Target, a MafI family immunity protein from Leeuwenhoekiella (possibly a single domain of it): MFADSLKTKIKELTKEILTDDWKANYSNKNTKSLGIQDAELIISDFLEHREYTCAFEHLEYVISETETQLTGEQAQKMEKLGLSLKMK

Starting binder, a 125-residue nanobody (VHH): QVQLQESGGGTVQPGGSLKLSCSAAPEISSSIKTMGWFRQAPGQEREFVAGIFIRGTGTYYADSVKGRFTISRDNAMNAVYLQMNSVKAEDTAVYYCAAGLRFRPFQLPEAYDYWGQGTQVTVSS

Structure prediction before any mutation:
């Protein structure tokens, strides 16, 4: 998977998971954990600096810390991205 | 062997400035995700001061230091700094540098895998 493809896939999956509803429900309730309320900005910053592994790992951290439920399709996309980043 | 090394501590007058530095050993620097500063005054628990994503631009501060302290990093991403301005007597403490290898909550001491030995900052007139 080329770097531009990784950037786009991580960006799109982040927006698909970290919706406005997610921001209202999970980010506000988890105020003790820094890097959750501004997760989309943090991930975007990593992507703009070509830190694709950090961007993906931060998304994983946010999902785990907030116990965010993923659809089967989303979970599959996360798994495929993780494999692609390890093969680099 | 020392994985994190602090420097720059000392005595400073109230209202003055001081800059702390922390460098990471080469064997861990490429794996660091987060770095932070904590402080501990006698008889107190270790308290979060500031944190940074070493490979990004995200910075975070305890309310007690916002607007007075600035955390930054060097271009090689193997050192962080704490610029302490407008210091107050309550800033007197041993300051500890910490580094985490995984993304975890910044404010929790248990989120960090490596700790420096600490450097004393004393604010006195």
């Amino acid at each position: 998977m080329f770097a531009d493809s990784l950037k786009t896939k991580i960006k799109e999956l982040t927006k698909e998971i970290l919706t406005d509803d997610w921001k209202a429900n999970y980010s506000n309730k988890n105020t003790k954990s820094l890097g959750i309320q501004d997760a989309e900005l943090i991930i975007s910053d990593f992507l703009e600096h070509r830190e694709y592994t950090c961007a993906f790992e931060h998304l994983e951290y946010v999902i785990s810390e907030t116990e965010t439920q993923l659809t089967g399709e989303q979970a599959q996309k996360m798994e495929k991205l993780g494999l692609s980043l390890k093969m680099k | 062997q020392v994985q994190l090394q602090e420097s720059g501590g000392g005595t400073v007058q109230p209202g003055g400035s001081l800059k702390l530095s922390c460098s990471a050993a080469p064997e861990i620097s490429s794996s660091i995700k987060t770095m932070g500063w904590f402080r501990q005054a006698p008889g107190q628990e270790r308290e979060f001061v500031a944190g940074i994503f070493i490979r990004g631009t995200g910075t975070y501060y305890a309310d007690s230091v916002k607007g007075r302290f600035t955390i930054s990093r060097d271009n090689a991403m193997n050192a962080v700094y704490l610029q302490m301005n407008s210091v107050k007597a309550e800033d007197t403490a041993v300051y500890y540098c910490a580094a985490g290898l995984r993304f975890r909550p910044f404010q929790l001491p248990e989120a960090y895998d490596y700790w420096g030995q600490g450097t004393q900052v004393t604010v006195s007139s």

The site on the target combined a helical surface with neighbouring loops. It included hydrophobic residues (L34, L41, I42, F46, C54, Y61) and several acidic ones (D38, D45, E51, E57). Nanobody positions are numbered sequentially along the chain, not by an antibody scheme. Every structure and binding outcome described here was computed, not measured.

Each design made one substitution in the parent sequence, meaning the best binder up to that point. The first was G100→A in CDR3, where the glycine had no consistent contact with the target. By the model's reckoning, the variant was a stronger binder than the starting nanobody, and it became the parent sequence. A100 made no consistent contact either, so the interface did not explain the gain. Alanine allows fewer backbone conformations than glycine and may have steadied the loop.

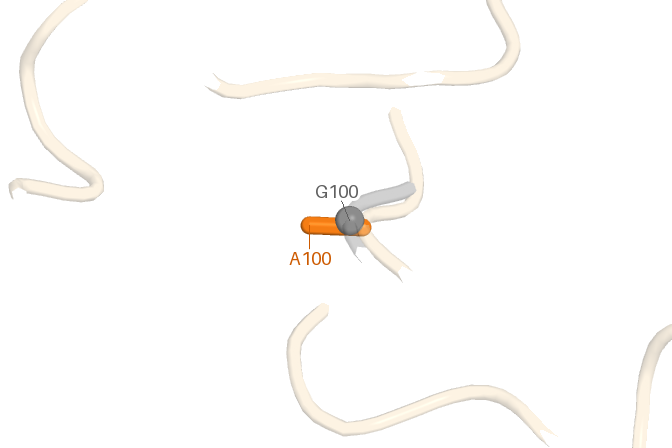
Close-up of G100→A, with no target residue near enough to draw; close-ups show the old side chain in gray, the new one in orange and target residues in blue. Only one of the repeated predictions is pictured each time, with dashes for its possible hydrogen bonds; the description keeps to bonds found in a majority of the models.

Q107→E changed a CDR3 glutamine that hydrogen-bonded to the backbone of target K32 and L34 and lay against S33 and L34. The substitution seemed to diminish predicted affinity sharply, and no reliable binding mode emerged. Glutamate is similar in shape, but it loses the amide hydrogen-bond donor and brings a negative charge toward an acidic site. Either could have mattered.

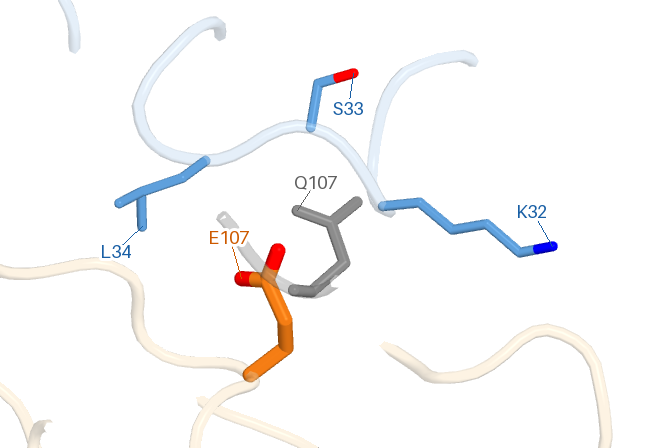
Q107→E with target K32, S33 and L34.

R55→H replaced a CDR2 arginine that rested against target E51 and C54. The variant was predicted to bind much worse and could not be placed on the target with confidence. Histidine is shorter and mostly neutral, so it probably lacked the reach and charge to pair with E51.

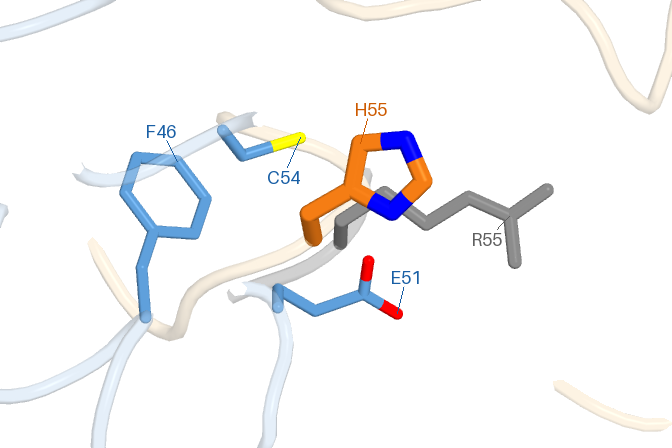
R55→H laid onto the parent's pose, with target F46, E51 and C54.

G56→P altered the next CDR2 residue, which only grazed target D45 and F46. The model rated this variant a far weaker binder than the parent sequence and gave it no dependable pose. Such slight contacts did not account for the loss, but proline may have prevented a backbone shape that the loop needed.

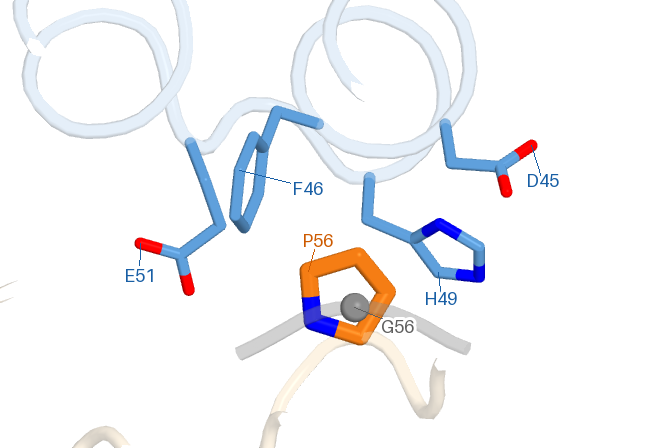
G56→P with target D45, F46, H49 and E51.

R55→G removed the side chain that lay along target E51 and C54. This appeared to cut modelled affinity steeply, leaving the complex uncertain. Together with the histidine result, it suggested that the position needed a long, positively charged side chain.

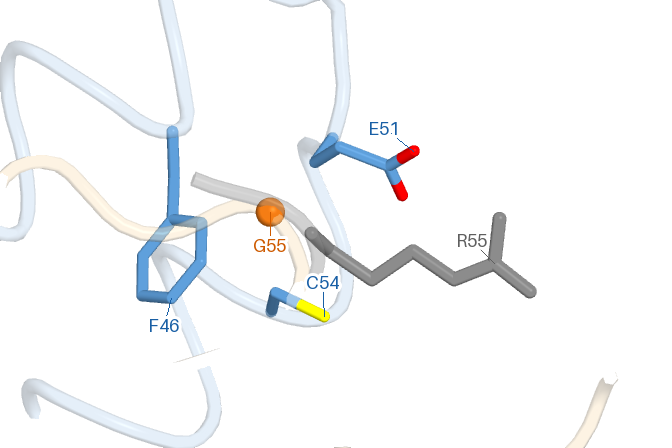
R55→G laid onto the parent's pose, with target F46, E51 and C54.

K33→R exchanged one basic residue for another in CDR1, where the lysine formed a salt bridge with target E57. The variant bound better in the prediction and became the parent sequence, now carrying A100 and R33. The arginine kept the salt bridge and also settled against target C54. Its broad, flat guanidinium group likely added packing without giving up the charge pair.

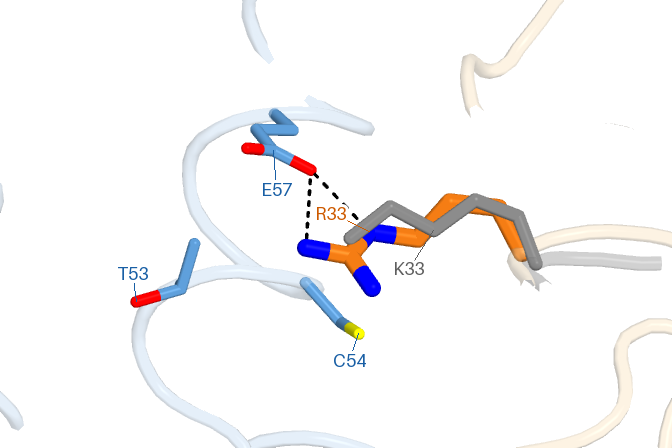
K33→R with target T53, C54 and E57.

Q107→E was then made in this new parent, in which the glutamine only brushed target K32 and S33. By the model's estimate, the variant was a much weaker binder, with no trustworthy pose. Because the glutamine had little contact to lose here, the added negative charge was the more plausible explanation for both results.

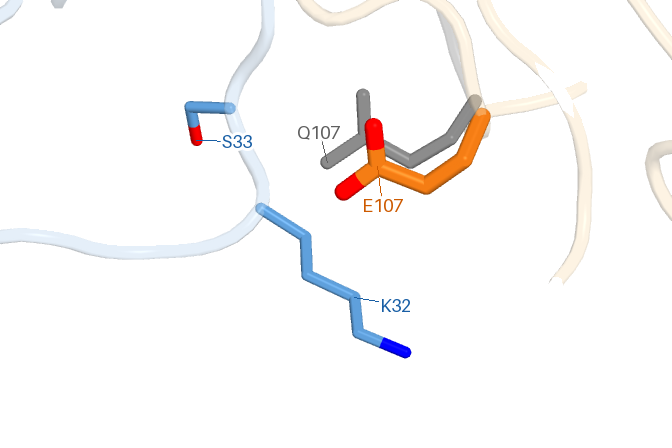
Q107→E laid onto the parent's pose, with target K32 and S33.

Y60→N shortened a CDR2 tyrosine that leaned on target L34 and hydrogen-bonded to D38. The substitution seemed to reduce computed affinity greatly, and the nanobody's position became uncertain. Asparagine can form hydrogen bonds, but it was probably too short to reach D38 or cover L34.

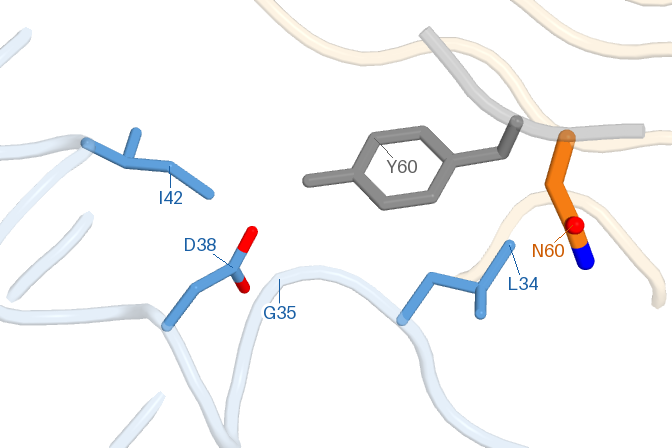
Y60→N with target L34, G35, D38 and I42.

Y60→L put an aliphatic side chain in place of the same tyrosine, with its contacts to target L34 and D38. This variant was expected to bind far worse, and no convincing complex was found. Leucine has no group to offer D38, and hydrophobic character alone was apparently insufficient.

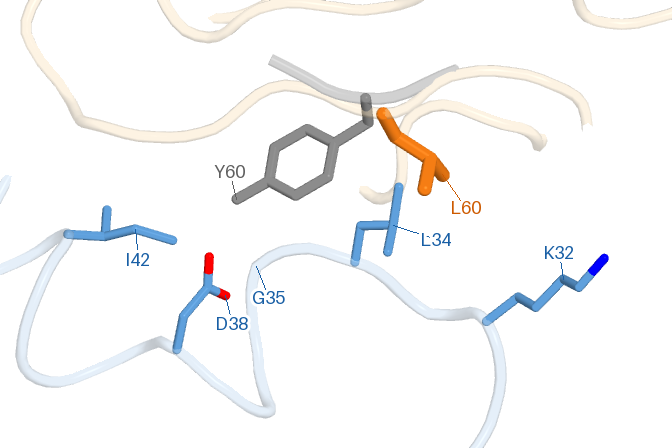
Y60→L laid onto the parent's pose, with target K32, L34, G35, D38 and I42.

Y60→R placed a long, basic side chain where the tyrosine met target L34 and D38. The model judged it a much weaker binder than the parent sequence and produced no reliable pose. Arginine could in principle pair with D38, so the three results suggested that the position needed tyrosine's combination of a rigid ring and a precisely placed hydroxyl.

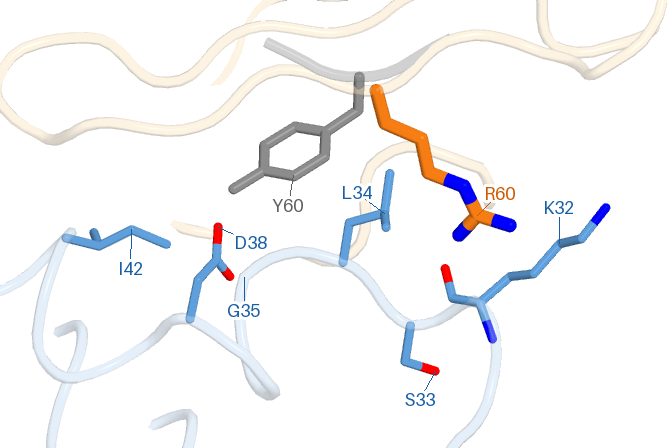
Y60→R laid onto the parent's pose, with target K32, S33, L34, G35, D38 and I42.

F106→I replaced a CDR3 phenylalanine that sat against target L34. Predicted affinity dropped steeply, and the binding mode was left unresolved. Isoleucine is also hydrophobic, but it is smaller and β-branched. It may have covered L34 less well or given the loop less support.

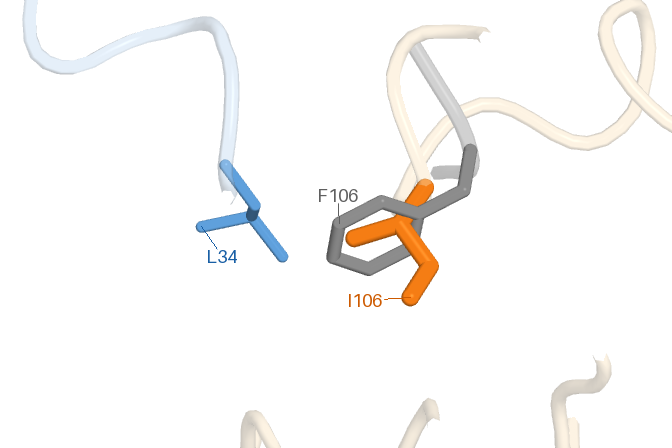
F106→I with target L34.

G56→Y introduced a large ring at the CDR2 glycine that lightly touched target D45 and F46. The variant bound far worse in the model and had no dependable placement. With both proline and tyrosine disfavored, this position probably required glycine's backbone freedom, its small size, or both.

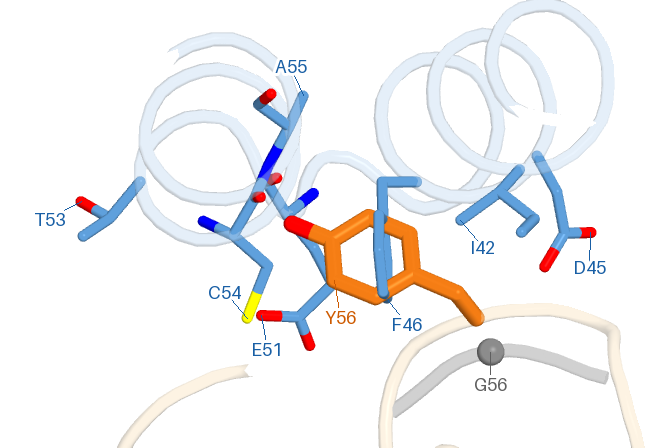
G56→Y laid onto the parent's pose, with target I42, D45, F46, E51, T53, C54 and A55.

R33→V changed the CDR1 arginine that paired with target E57 and contacted C54. By the model's reckoning, the variant was a far weaker binder, and its pose was uncertain. Valine is short and cannot form a salt bridge. The link to E57, which lysine and arginine both supplied, was the likely missing piece.

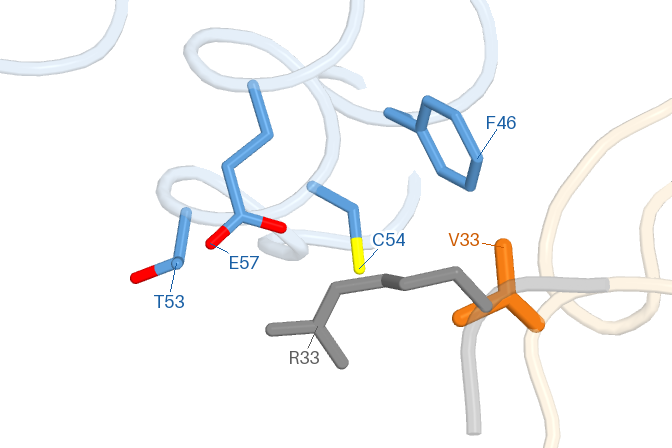
R33→V with target F46, T53, C54 and E57.

T57→R replaced a CDR2 threonine that lay against target D45 and hydrogen-bonded to it through the binder's backbone. The substitution seemed to diminish predicted affinity severely, with no credible complex. Although its charge complements aspartate, arginine may have been too bulky to preserve this close approach.

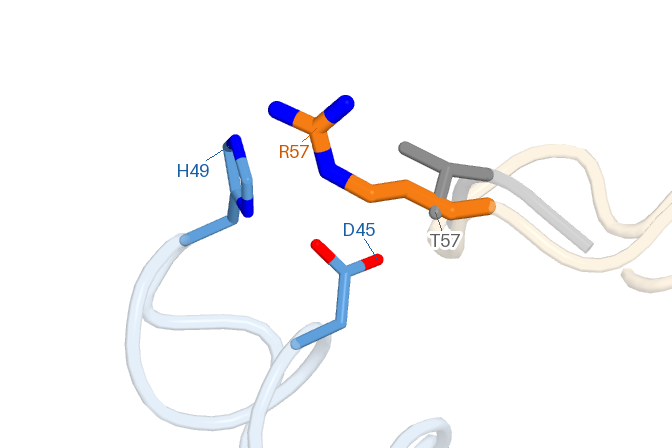
T57→R laid onto the parent's pose, with target D45 and H49.

R104→Q neutralized a CDR3 arginine that had only a glancing contact with target Y61. The variant was computed to bind much worse and could not be positioned reliably. That contact did not explain so large a loss. The arginine may have shaped CDR3 or contributed longer-range attraction to the acidic site.

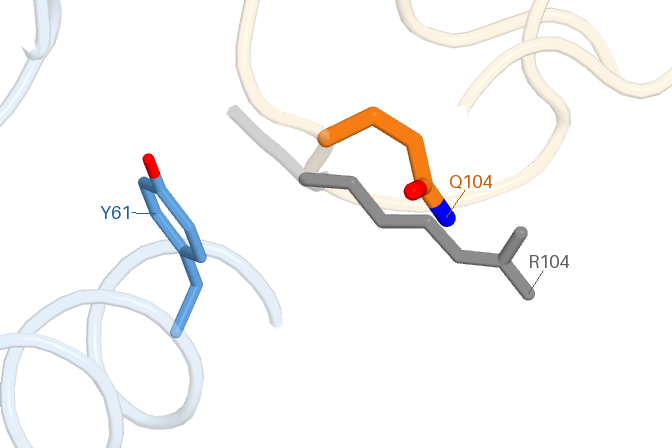
R104→Q laid onto the parent's pose, with target Y61.

G58→I added a branched hydrophobic side chain at a CDR2 position with no persistent target contact. The model rated the variant a far stronger binder than the parent sequence, and the substitution was kept. I58 packed against target L41, I42 and D45, while the binder's Y60 gained a contact with target G35. The isoleucine most likely covered a hydrophobic patch on the helix that glycine had left unused.

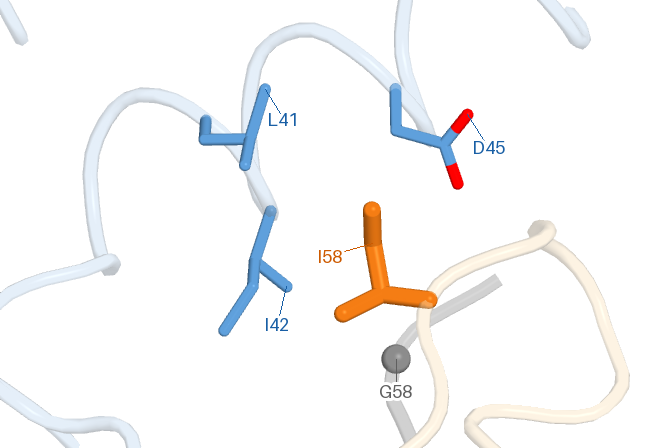
G58→I with target L41, I42 and D45.

The best design overall combined K33→R, G58→I and G100→A. It was predicted to bind far better than the starting nanobody, and its interface was modelled with confidence.

Final sequence: QVQLQESGGGTVQPGGSLKLSCSAAPEISSSIRTMGWFRQAPGQEREFVAGIFIRGTITYYADSVKGRFTISRDNAMNAVYLQMNSVKAEDTAVYYCAAALRFRPFQLPEAYDYWGQGTQVTVSS

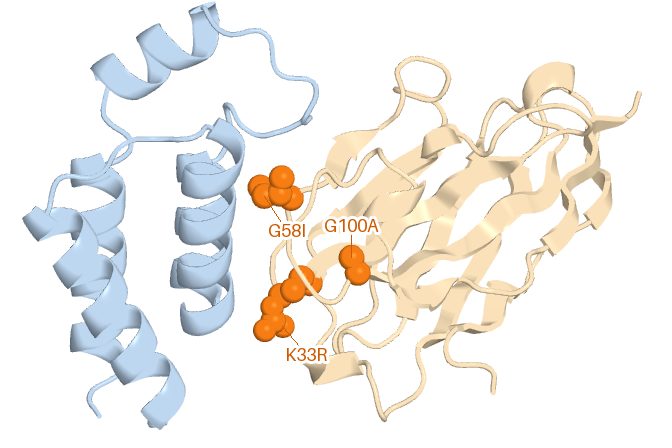
The final complex, with the target in pale blue, the binder in pale orange and the side chains that differ from the start as orange spheres.

The predictions favored a binder that covered the target's hydrophobic surface and gave the surrounding acidic residues well-fitted partners. The binder's F53 lay on target I42, F46 and H58, and its F103 on F46, C54, E57, H58 and Y61, although neither position was varied. Beside this core, the model preferred a branched hydrophobic residue at binder position 58 for target L41 and I42, and an aromatic ring at 106 for L34. It favored arginines at 33 and 55 for target E57 and E51, a compact threonine at 57 for D45, and tyrosine at 60 for D38. With little or no direct contact, glycine at 56, alanine at 100 and arginine at 104 were also preferred.

The predictions argued against an acidic residue at binder position 107, proline or bulk at 56, and giving up the arginine charge at 33, 55 or 104. Positive charge was not a general remedy, since arginine fared poorly at 57 and 60 despite the nearby target aspartates. At the interface, the favored substitutions added packing while leaving the existing polar pairs in place.